# Mutations in a nanobody designed against an Imm5 domain protein

The target was an immunity protein Imm5 domain-containing protein from Actinomycetes.

Target sequence: MDNKNATADAIKIGRIEVASDARGILTLKRRTQIWETMLNSWGRSKFYYQLMYLQINSVHHVHTIWDRTFPEDPGVLKMLELAQLVMEEKVDSEWAINSAFKFTQKLDTTIPQNMTYSPALFVADAAAGTVVLAAHRDMTDIVTDPIDDDDELAPEGFYPSYQCASAAAGGMNWMPVDQVNVEARRAFWMWYLDEAIPASLRN

Starting nanobody, numbered sequentially along the chain: QVQLVESGGGLVQPRGSLRLSCAASGFTFNIFKVSWYRQAPGKEREMVSTISIISGNTNYSDSVKGRFTISRDNAKNTVYLHMNSLKPEDTAVYYCNAQTLRSNPWGQGTQVTVSS

Predicted starting complex, target first:
């Protein structure tokens, strides 16, 4: 009872911060604190599925950004399906990771260099990242060794949800506010707090 | 940025043993494979051994099979190369390499010298 209230309270704090932040950011520090309450309230096994569902649903929420750019390529949705099969232990994790690797290598060789920070590429990277994350079945490192700021992560360490928020905004957190859609970023994080996290708690 | 730091190299007698460590620091949850490579003077860098961080599956070059063992300690973000029955031809700089979806970072290397 009180443990489940801790997650609701952490979500409320996150909403206040996102609403007032000039850049529309939900910080990694705040997301990690929410995740810590989920781990503490539901345990390691449940937390794995909650976190994975949260990341996969973040990509689902923005997949149309990819679809508009590449309407004939189901690659993003296929990566999300693959991540779910890894979670359900219905496919070999090594095979799945290799498939995600091949998908990202294809992007590097077929997408023009000037699209490196394209919103569609952020969505594709997020989708491939869910496959690798699903294969890492012990998620405790995420909350026991926290990083406060998404900008401190190397690109290969970005969480899928951050990449999705950046896709919605048209740019990463370090971009000036007049070069990104701040309100789209804010709306993504409000959806994350109001809908995605509560849904992940139901399994 | 992911950083890899090798350690455990040194001078050892033939038929001796060493354990190399490759410690990953920074944001390591996207690493899914780690490999050891080596480069002897005047030679090209060659693969020695690889391990999946996810499954623990291992692979070895023919020159080290039966003598070297690669292992992992995911709690410490560290991969080990236990080298037994060392020969002068094992003398090289040993490098670790990590595989992520977008990059292949390398460590700076550690020297192993097997005296003749």
């Amino acid at each position: 009872m009180d443990n489940k209230n801790a997650t609701a309270d952490a979500i409320k704090i996150g909403r206040i911060e996102v609403a007032s932040d000039a850049r529309g950011i939900l910080t990694l520090k705040r997301r990690t604190q929410i995740w810590e309450t989920m781990l503490n309230s539901w345990g390691r096994s449940k937390f794995y599925y909650q976190l994975m569902y949260l990341q996969i649903n973040s990509v689902h929420h923005v997949h149309t950004i990819w679809d508009r750019t590449f309407p004939e390529d189901p690659g993003v949705l296929k990566m999300l399906e693959l991540a779910q099969l890894v979670m359900e232990e219905k496919v070999d994790s090594e095979w799945a990771i290799n498939s995600a690797f091949k998908f990202t290598q294809k992007l590097d060789t077929t997408i023009p260099q000037n699209m490196t920070y394209s919103p569609a590429l952020f969505v594709a990277d997020a989708a491939a990242g869910t496959v690798v994350l699903a294969a890492h079945r012990d998620m405790t490192d995420i909350v026991t060794d926290p990083i406060d700021d998404d900008d401190e992560l190397a690109p290969e360490g970005f969480y899928p949800s951050y990449q999705c928020a950046s896709a919605a905004a048209g740019g990463m957190n370090w971009m000036p506010v007049d070069q990104v859609n701040v309100e789209a970023r804010r709306a993504f994080w409000m959806w994350y707090l109001d809908e995605a996290i509560p849904a992940s708690l139901r399994n | 940025q992911v950083q890899l730091v090798e350690s455990g190299g040194g001078l050892v007698q033939p038929r001796g043993s060493l354990r190399l460590s490759c410690a990953a620091s920074g944001f390591t949850f996207n690493i899914f494979k780690v490999s050891w490579y080596r480069q002897a003077p005047g030679k090209e860098r060659e693969m020695v051994s690889t391990i999946s961080i996810i499954s623990g599956n291992t692979n070895y070059s023919d020159s080290v099979k039966g003598r070297f063992t690669i292992s992992r300690d995911n709690a410490k973000n560290t991969v080990y190369l236990h080298m037994n029955s060392l020969k002068p031809e094992d003398t090289a700089v040993y490098y670790c390499n990590a595989q992520t979806l977008r990059s292949n970072p390398w460590g700076q290397g550690t020297q192993v010298t097997v005296s003749s």

All structures and binding effects reported here were predicted by computation rather than measured.

## S55R

S55R was predicted to be a large regression from the starting design, the first incumbent (the best design so far). In CDR2, Ser55 had packed against and hydrogen-bonded to the target's Glu94. Although arginine complements glutamate in charge, the variant had no reliable pose, suggesting that this close contact suited a small side chain.

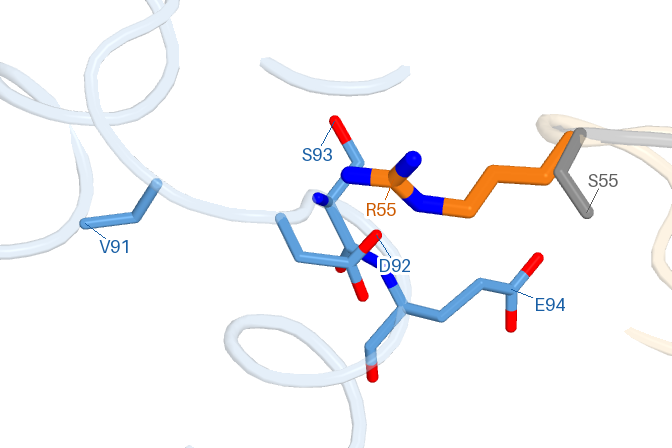
S55R overlaid on the earlier pose near target Ser93 and Glu94, with the old side chain gray, the new one orange and target residues blue. Throughout, dashed lines are the polar contacts of just the one model drawn; a bond that most other predictions lack is treated as absent in the text.

## S52N/S55R

The sequence containing S52N/S55R was predicted to bind far more loosely than the incumbent. Both CDR2 serines had hydrogen-bonded to target Glu94, and without them the binder could not be placed confidently. S55R alone had already had that effect, so the contribution of Asn52 remained unknown.

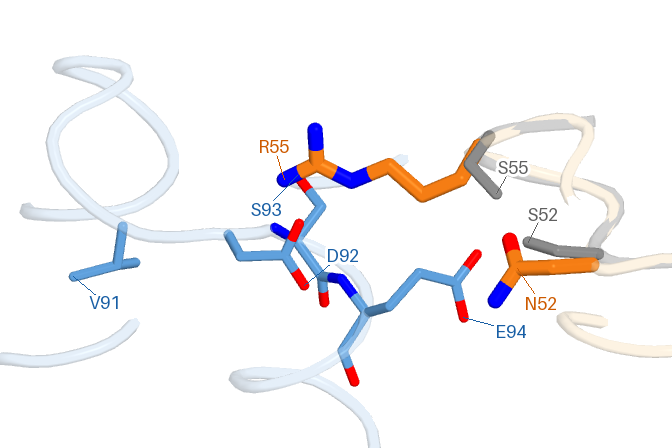
S52N/S55R overlaid on the earlier pose near target Ser93 and Glu94.

## N30M/I54Y

As a result of N30M/I54Y, predicted affinity increased, and this variant became the incumbent. In CDR1, Asn30 had packed against target Glu156 and hydrogen-bonded to its backbone, whereas Met30 lay against the nonpolar Gly129 and Val132. In CDR2, Tyr54 kept isoleucine's contacts with target Ala135 and His136, lost Ile97, and added a hydrogen bond to His136.

Binder Phe29 also exchanged its backbone hydrogen bond to target His136 for packing, and binder Asn57 gained a hydrogen bond to target Glu94. Either mutation, or both, could have produced the improvement.

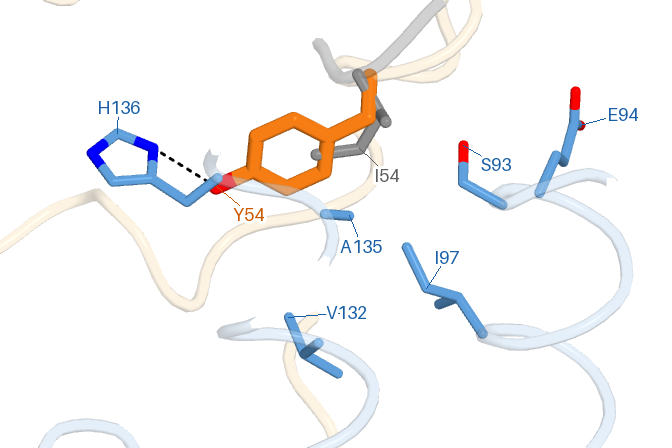
I54Y beside target Ile97, Ala135 and His136.

## S52D/Y54H

The S52D/Y54H variant lost predicted affinity. Asp52 replaced a hydrogen bond to target Glu94 with a negative charge close to that acid, and binder Ser55 stopped packing there. His54 touched target Ile97, Ala135 and His136, but hydrogen-bonded to the Ala135 backbone instead of His136. Repulsion was a plausible cause, although the mutations were not separated.

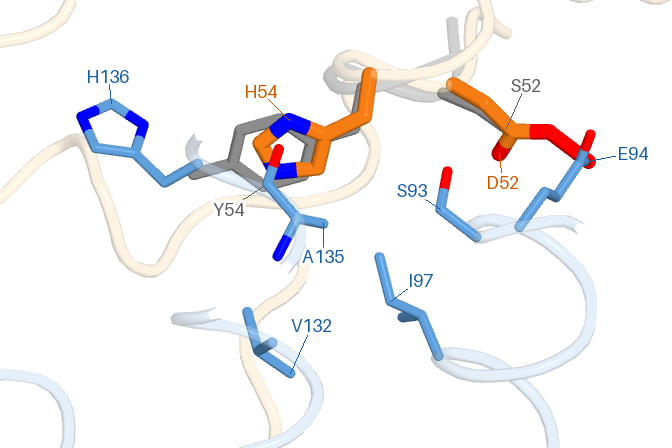
S52D/Y54H beside target Glu94, Ala135 and His136.

## Y54F/Q99V/L101G/R102T

Y54F/Q99V/L101G/R102T was a large predicted regression and gave no dependable pose. It removed the hydroxyl of Tyr54 and much of the CDR3 interface. Gln99 had packed against target Phe101, Leu101 had occupied a hydrophobic patch of target Ala100, Phe101, Ala128 and Val132, and Arg102 had formed salt bridges with target Asp108 and Asp125. The smaller, uncharged replacements probably could not sustain these interactions.

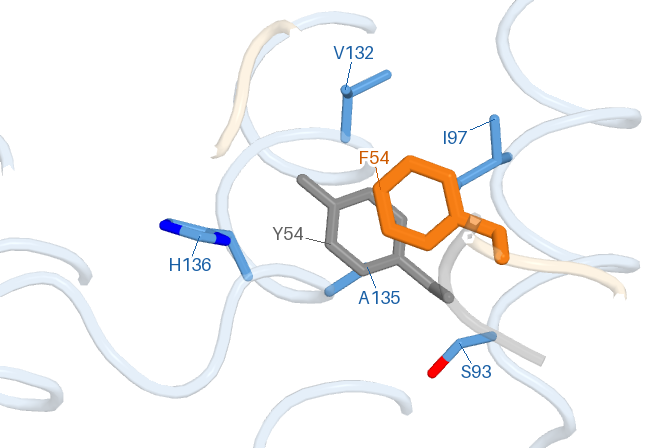
Y54F near target Ile97, Ala135 and His136.

## Y54K/N57P

The sequence containing Y54K/N57P was expected to bind far more loosely. Lysine removed the ring lying against target Ala135 and His136, while proline could not reproduce Asn57's hydrogen bond to target Glu94 and may have distorted CDR2. No convincing complex emerged to distinguish these explanations.

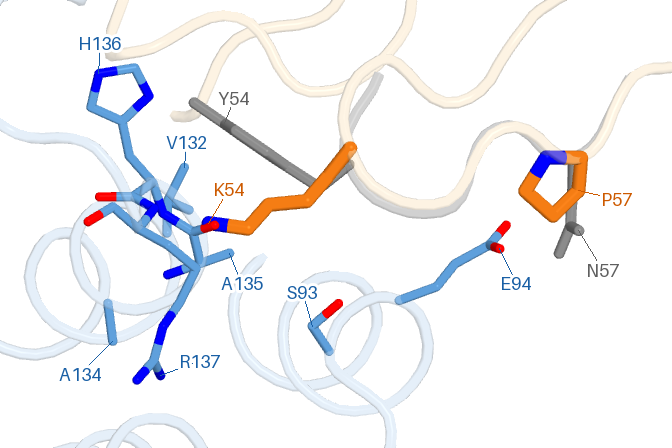
Y54K/N57P overlaid on the earlier pose near target Glu94, Ala135 and His136.

## L101R

With L101R, predicted affinity fell sharply and the pose became uncertain. Leu101 had packed into the target's hydrophobic patch while hydrogen-bonding through the backbone to target Thr104. The longer, charged arginine was presumably a poor fit for that nonpolar surface.

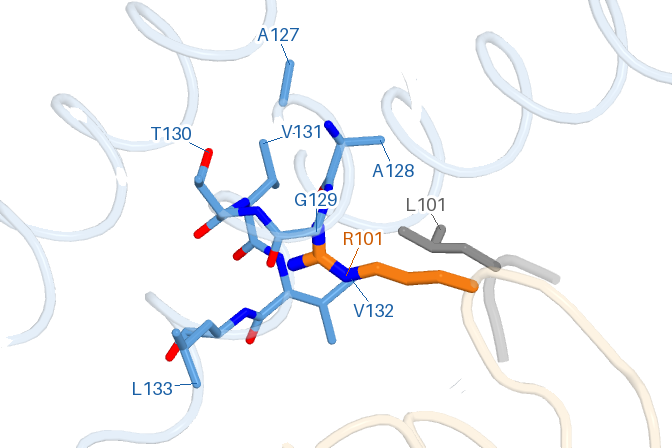
L101R overlaid on the earlier pose near target Ala128, Gly129 and Val132.

## F29Y/Y54R/N57S/L101I

The F29Y/Y54R/N57S/L101I variant lost much of its predicted affinity. It added a hydroxyl to Phe29, which had packed against target Leu133, His136 and Tyr159. It also replaced the Tyr54 ring, shortened the partner of target Glu94 at position 57, and reshaped the CDR3 leucine. With no trustworthy pose, no single mutation could be blamed.

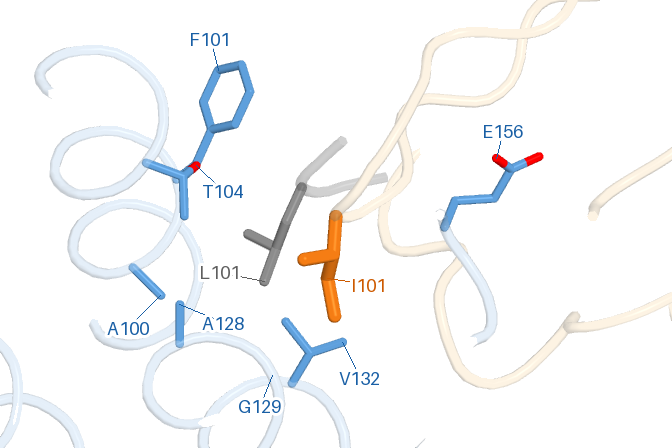
L101I overlaid on the earlier pose near target Ala100, Phe101, Ala128 and Val132.

## S52R/Y54F/S55G/N57A

S52R/Y54F/S55G/N57A was predicted to fall far below the incumbent, and its binding mode was unresolved. Binder Ser52, Ser55 and Asn57 had all hydrogen-bonded to target Glu94, and Tyr54 to target His136. Arginine offered a complementary charge, but apparently could not compensate for the loss of these compact polar contacts.

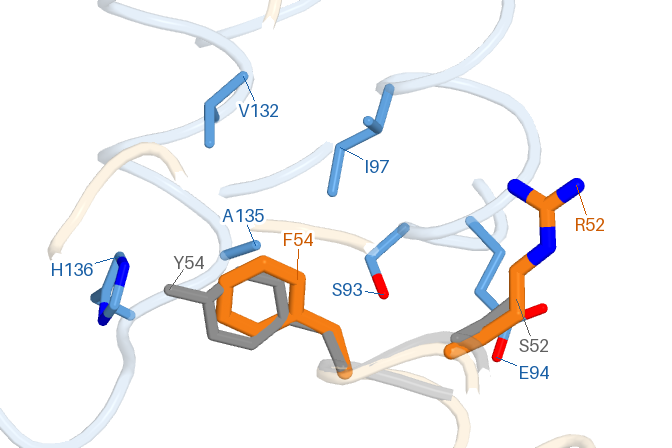
S52R/Y54F near target Glu94, Ala135 and His136.

## M30R/Y54R/N57S/L101I

The sequence containing M30R/Y54R/N57S/L101I bound far more loosely in the prediction, again without a reliable pose. Arginine introduced charge where Met30 had touched target Gly129 and Val132. However, the other mutations had also appeared together in an earlier poorly placed variant, so little could be inferred about position 30.

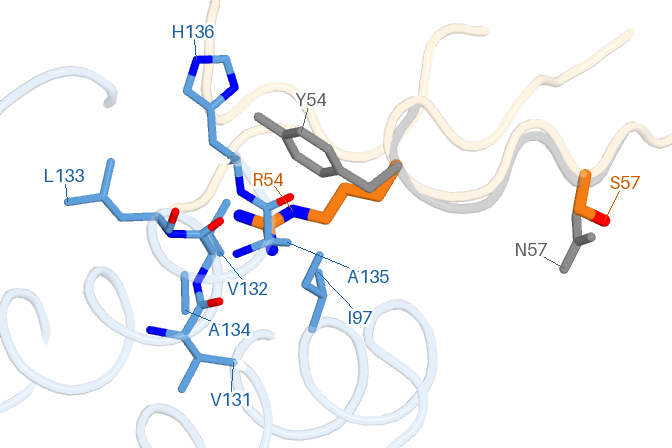
Y54R/N57S overlaid on the earlier pose near target Ile97, Ala135 and His136.

## F27V

As a result of F27V, predicted affinity increased, and the mutation joined N30M/I54Y in the incumbent. In CDR1, Phe27 had packed against target Leu153, Ala154, Glu156 and Gly157, whereas valine retained only Leu153 and Gly157. The reduced contact did not explain the gain, although a smaller side chain may have fitted more easily against this stretch of the target.

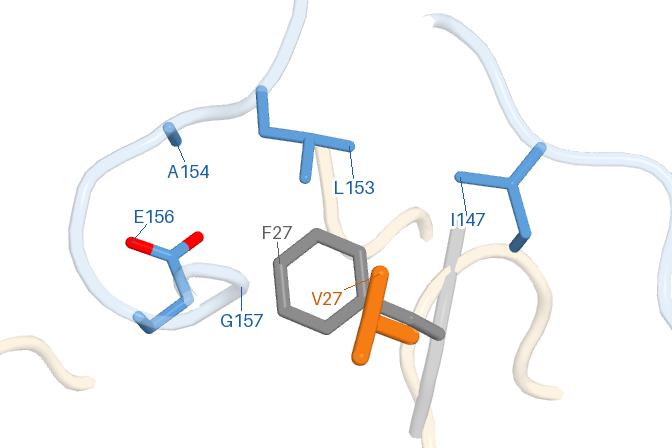
F27V beside target Leu153, Ala154, Glu156 and Gly157.

## G26I/F29Y/N57D/S103R

The G26I/F29Y/N57D/S103R variant gained predicted affinity and became the incumbent. In CDR1, Ile26 reached target Leu153, where glycine had made no steady contact. Tyr29 kept phenylalanine's partners, extended its packing to target Gly129 and Val132, and hydrogen-bonded to the backbone of target Phe158. Binder Thr28 gained a hydrogen bond to the backbone of target Glu156, while binder Val27 left target Gly157 and touched Asp141.

In CDR3, Arg103 packed against target Pro155 and Glu156, replacing serine's hydrogen bond to Glu156. Asp57 gave up the hydrogen bond to target Glu94 and placed a like charge near it. Broader CDR1 contact may have outweighed that apparent cost, but no mutation was isolated.

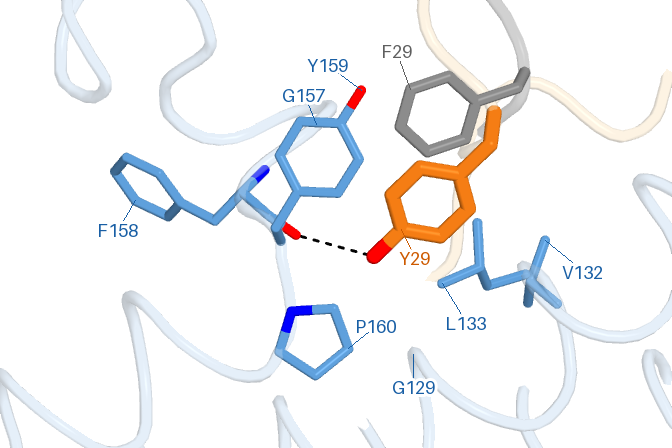
F29Y beside target Gly129, Val132, Leu133, Phe158 and Tyr159.

## K33M/R102K

K33M/R102K was a large predicted regression. Neither lysine nor methionine at CDR1 position 33 touched the target steadily, and Lys102 preserved the salt bridges to target Asp108 and Asp125 while also packing against Asp125. The contacts thus left the loss unexplained. Arginine's broader hydrogen-bonding group may have mattered, or Lys33 may have supported the binder's own structure.

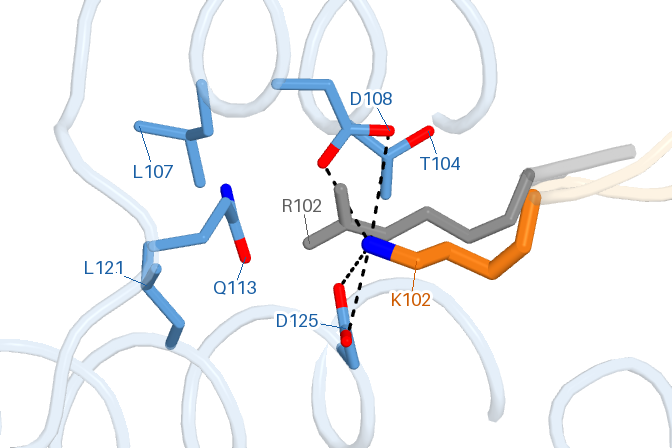
R102K beside target Asp108 and Asp125.

## Y29V/D57N/L101F/R102P

The sequence containing Y29V/D57N/L101F/R102P was predicted to bind far more loosely and could not be positioned with confidence. Asn57 removed the like charge near target Glu94. However, Val29 lacked tyrosine's ring and hydroxyl, Phe101 brought extra bulk to the binder's leucine position, and Pro102 could not form salt bridges. Several central interactions were probably disrupted together.

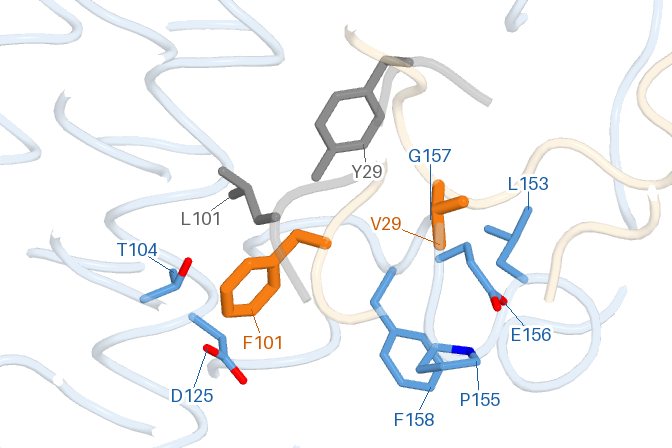
Y29V/L101F overlaid on the earlier pose near target Thr104, Asp125 and Phe158.

## L101I

With L101I alone, predicted affinity decreased steeply and the binder adopted a different pose. Leu101 had contacted target Ala100, Phe101, Thr104, Ala128 and Val132. Ile101 instead met Val132, Leu133 and His136, and the backbone hydrogen bond to Thr104 disappeared. Because these residues are isomers, the result suggested that the site required leucine's shape as well as its hydrophobicity. This mutation may also have contributed to the earlier losses in variants carrying it.

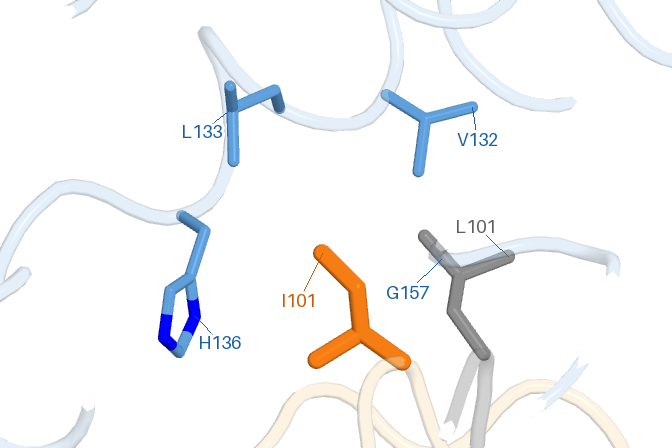
L101I near target Val132, Leu133 and His136, with the old binder overlaid on the new pose.

## D57K

The D57K variant lost much of its predicted affinity, even though lysine replaced the like charge near target Glu94 with a salt bridge. Elsewhere, binder Val27 lost contact with target Asp141, and binder Arg103 with target Pro155. The binder may have shifted to accommodate the longer side chain, but these changes did not clearly account for so large a loss.

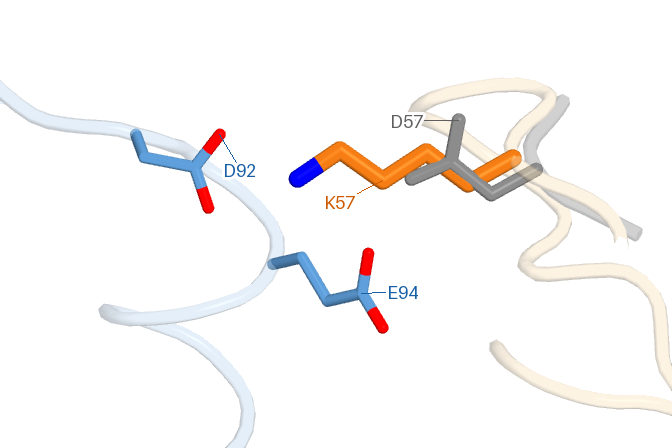
D57K near target Asp92 and Glu94.

## The final design and the target's preferences

The best design overall carried G26I/F27V/F29Y/N30M/I54Y/N57D/S103R. It had a confidently modelled interface and was predicted to bind far better than the starting nanobody.

Final sequence: QVQLVESGGGLVQPRGSLRLSCAASIVTYMIFKVSWYRQAPGKEREMVSTISIYSGDTNYSDSVKGRFTISRDNAKNTVYLHMNSLKPEDTAVYYCNAQTLRRNPWGQGTQVTVSS

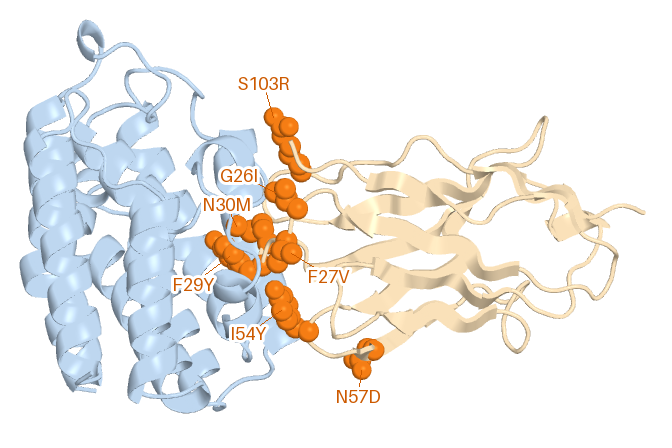
The final complex, with the target pale blue, the binder pale orange and the mutated side chains as orange spheres.

The predictions favored a CDR3 anchored by Leu101 in the target's Ala100, Phe101, Ala128 and Val132 patch, with Arg102 paired to target Asp108 and Asp125. Binder Phe32 and Gln99 added packing against target Phe101. The evidence was most direct for the leucine, since arginine and isoleucine each caused a large predicted loss alone. Arg102 was replaced only alongside other mutations.

In CDR1, the predictions favored valine over phenylalanine at position 27. Ile26 against target Leu153, Tyr29 across target Val132, Leu133 and Tyr159, and Met30 all arrived in improved combinations, as did Arg103 in CDR3, so their individual value remained uncertain. In the final model, Met30 and Arg103 both packed against target Glu156.

In CDR2, the favored arrangement was tyrosine at position 54, packing against and hydrogen-bonding to target His136, with small hydrogen-bonding serines at 52 and 55 facing target Glu94. The predictions argued against adding long, positively charged side chains around that glutamate, even where a salt bridge could form, and against altering the shape of the binder's Leu101.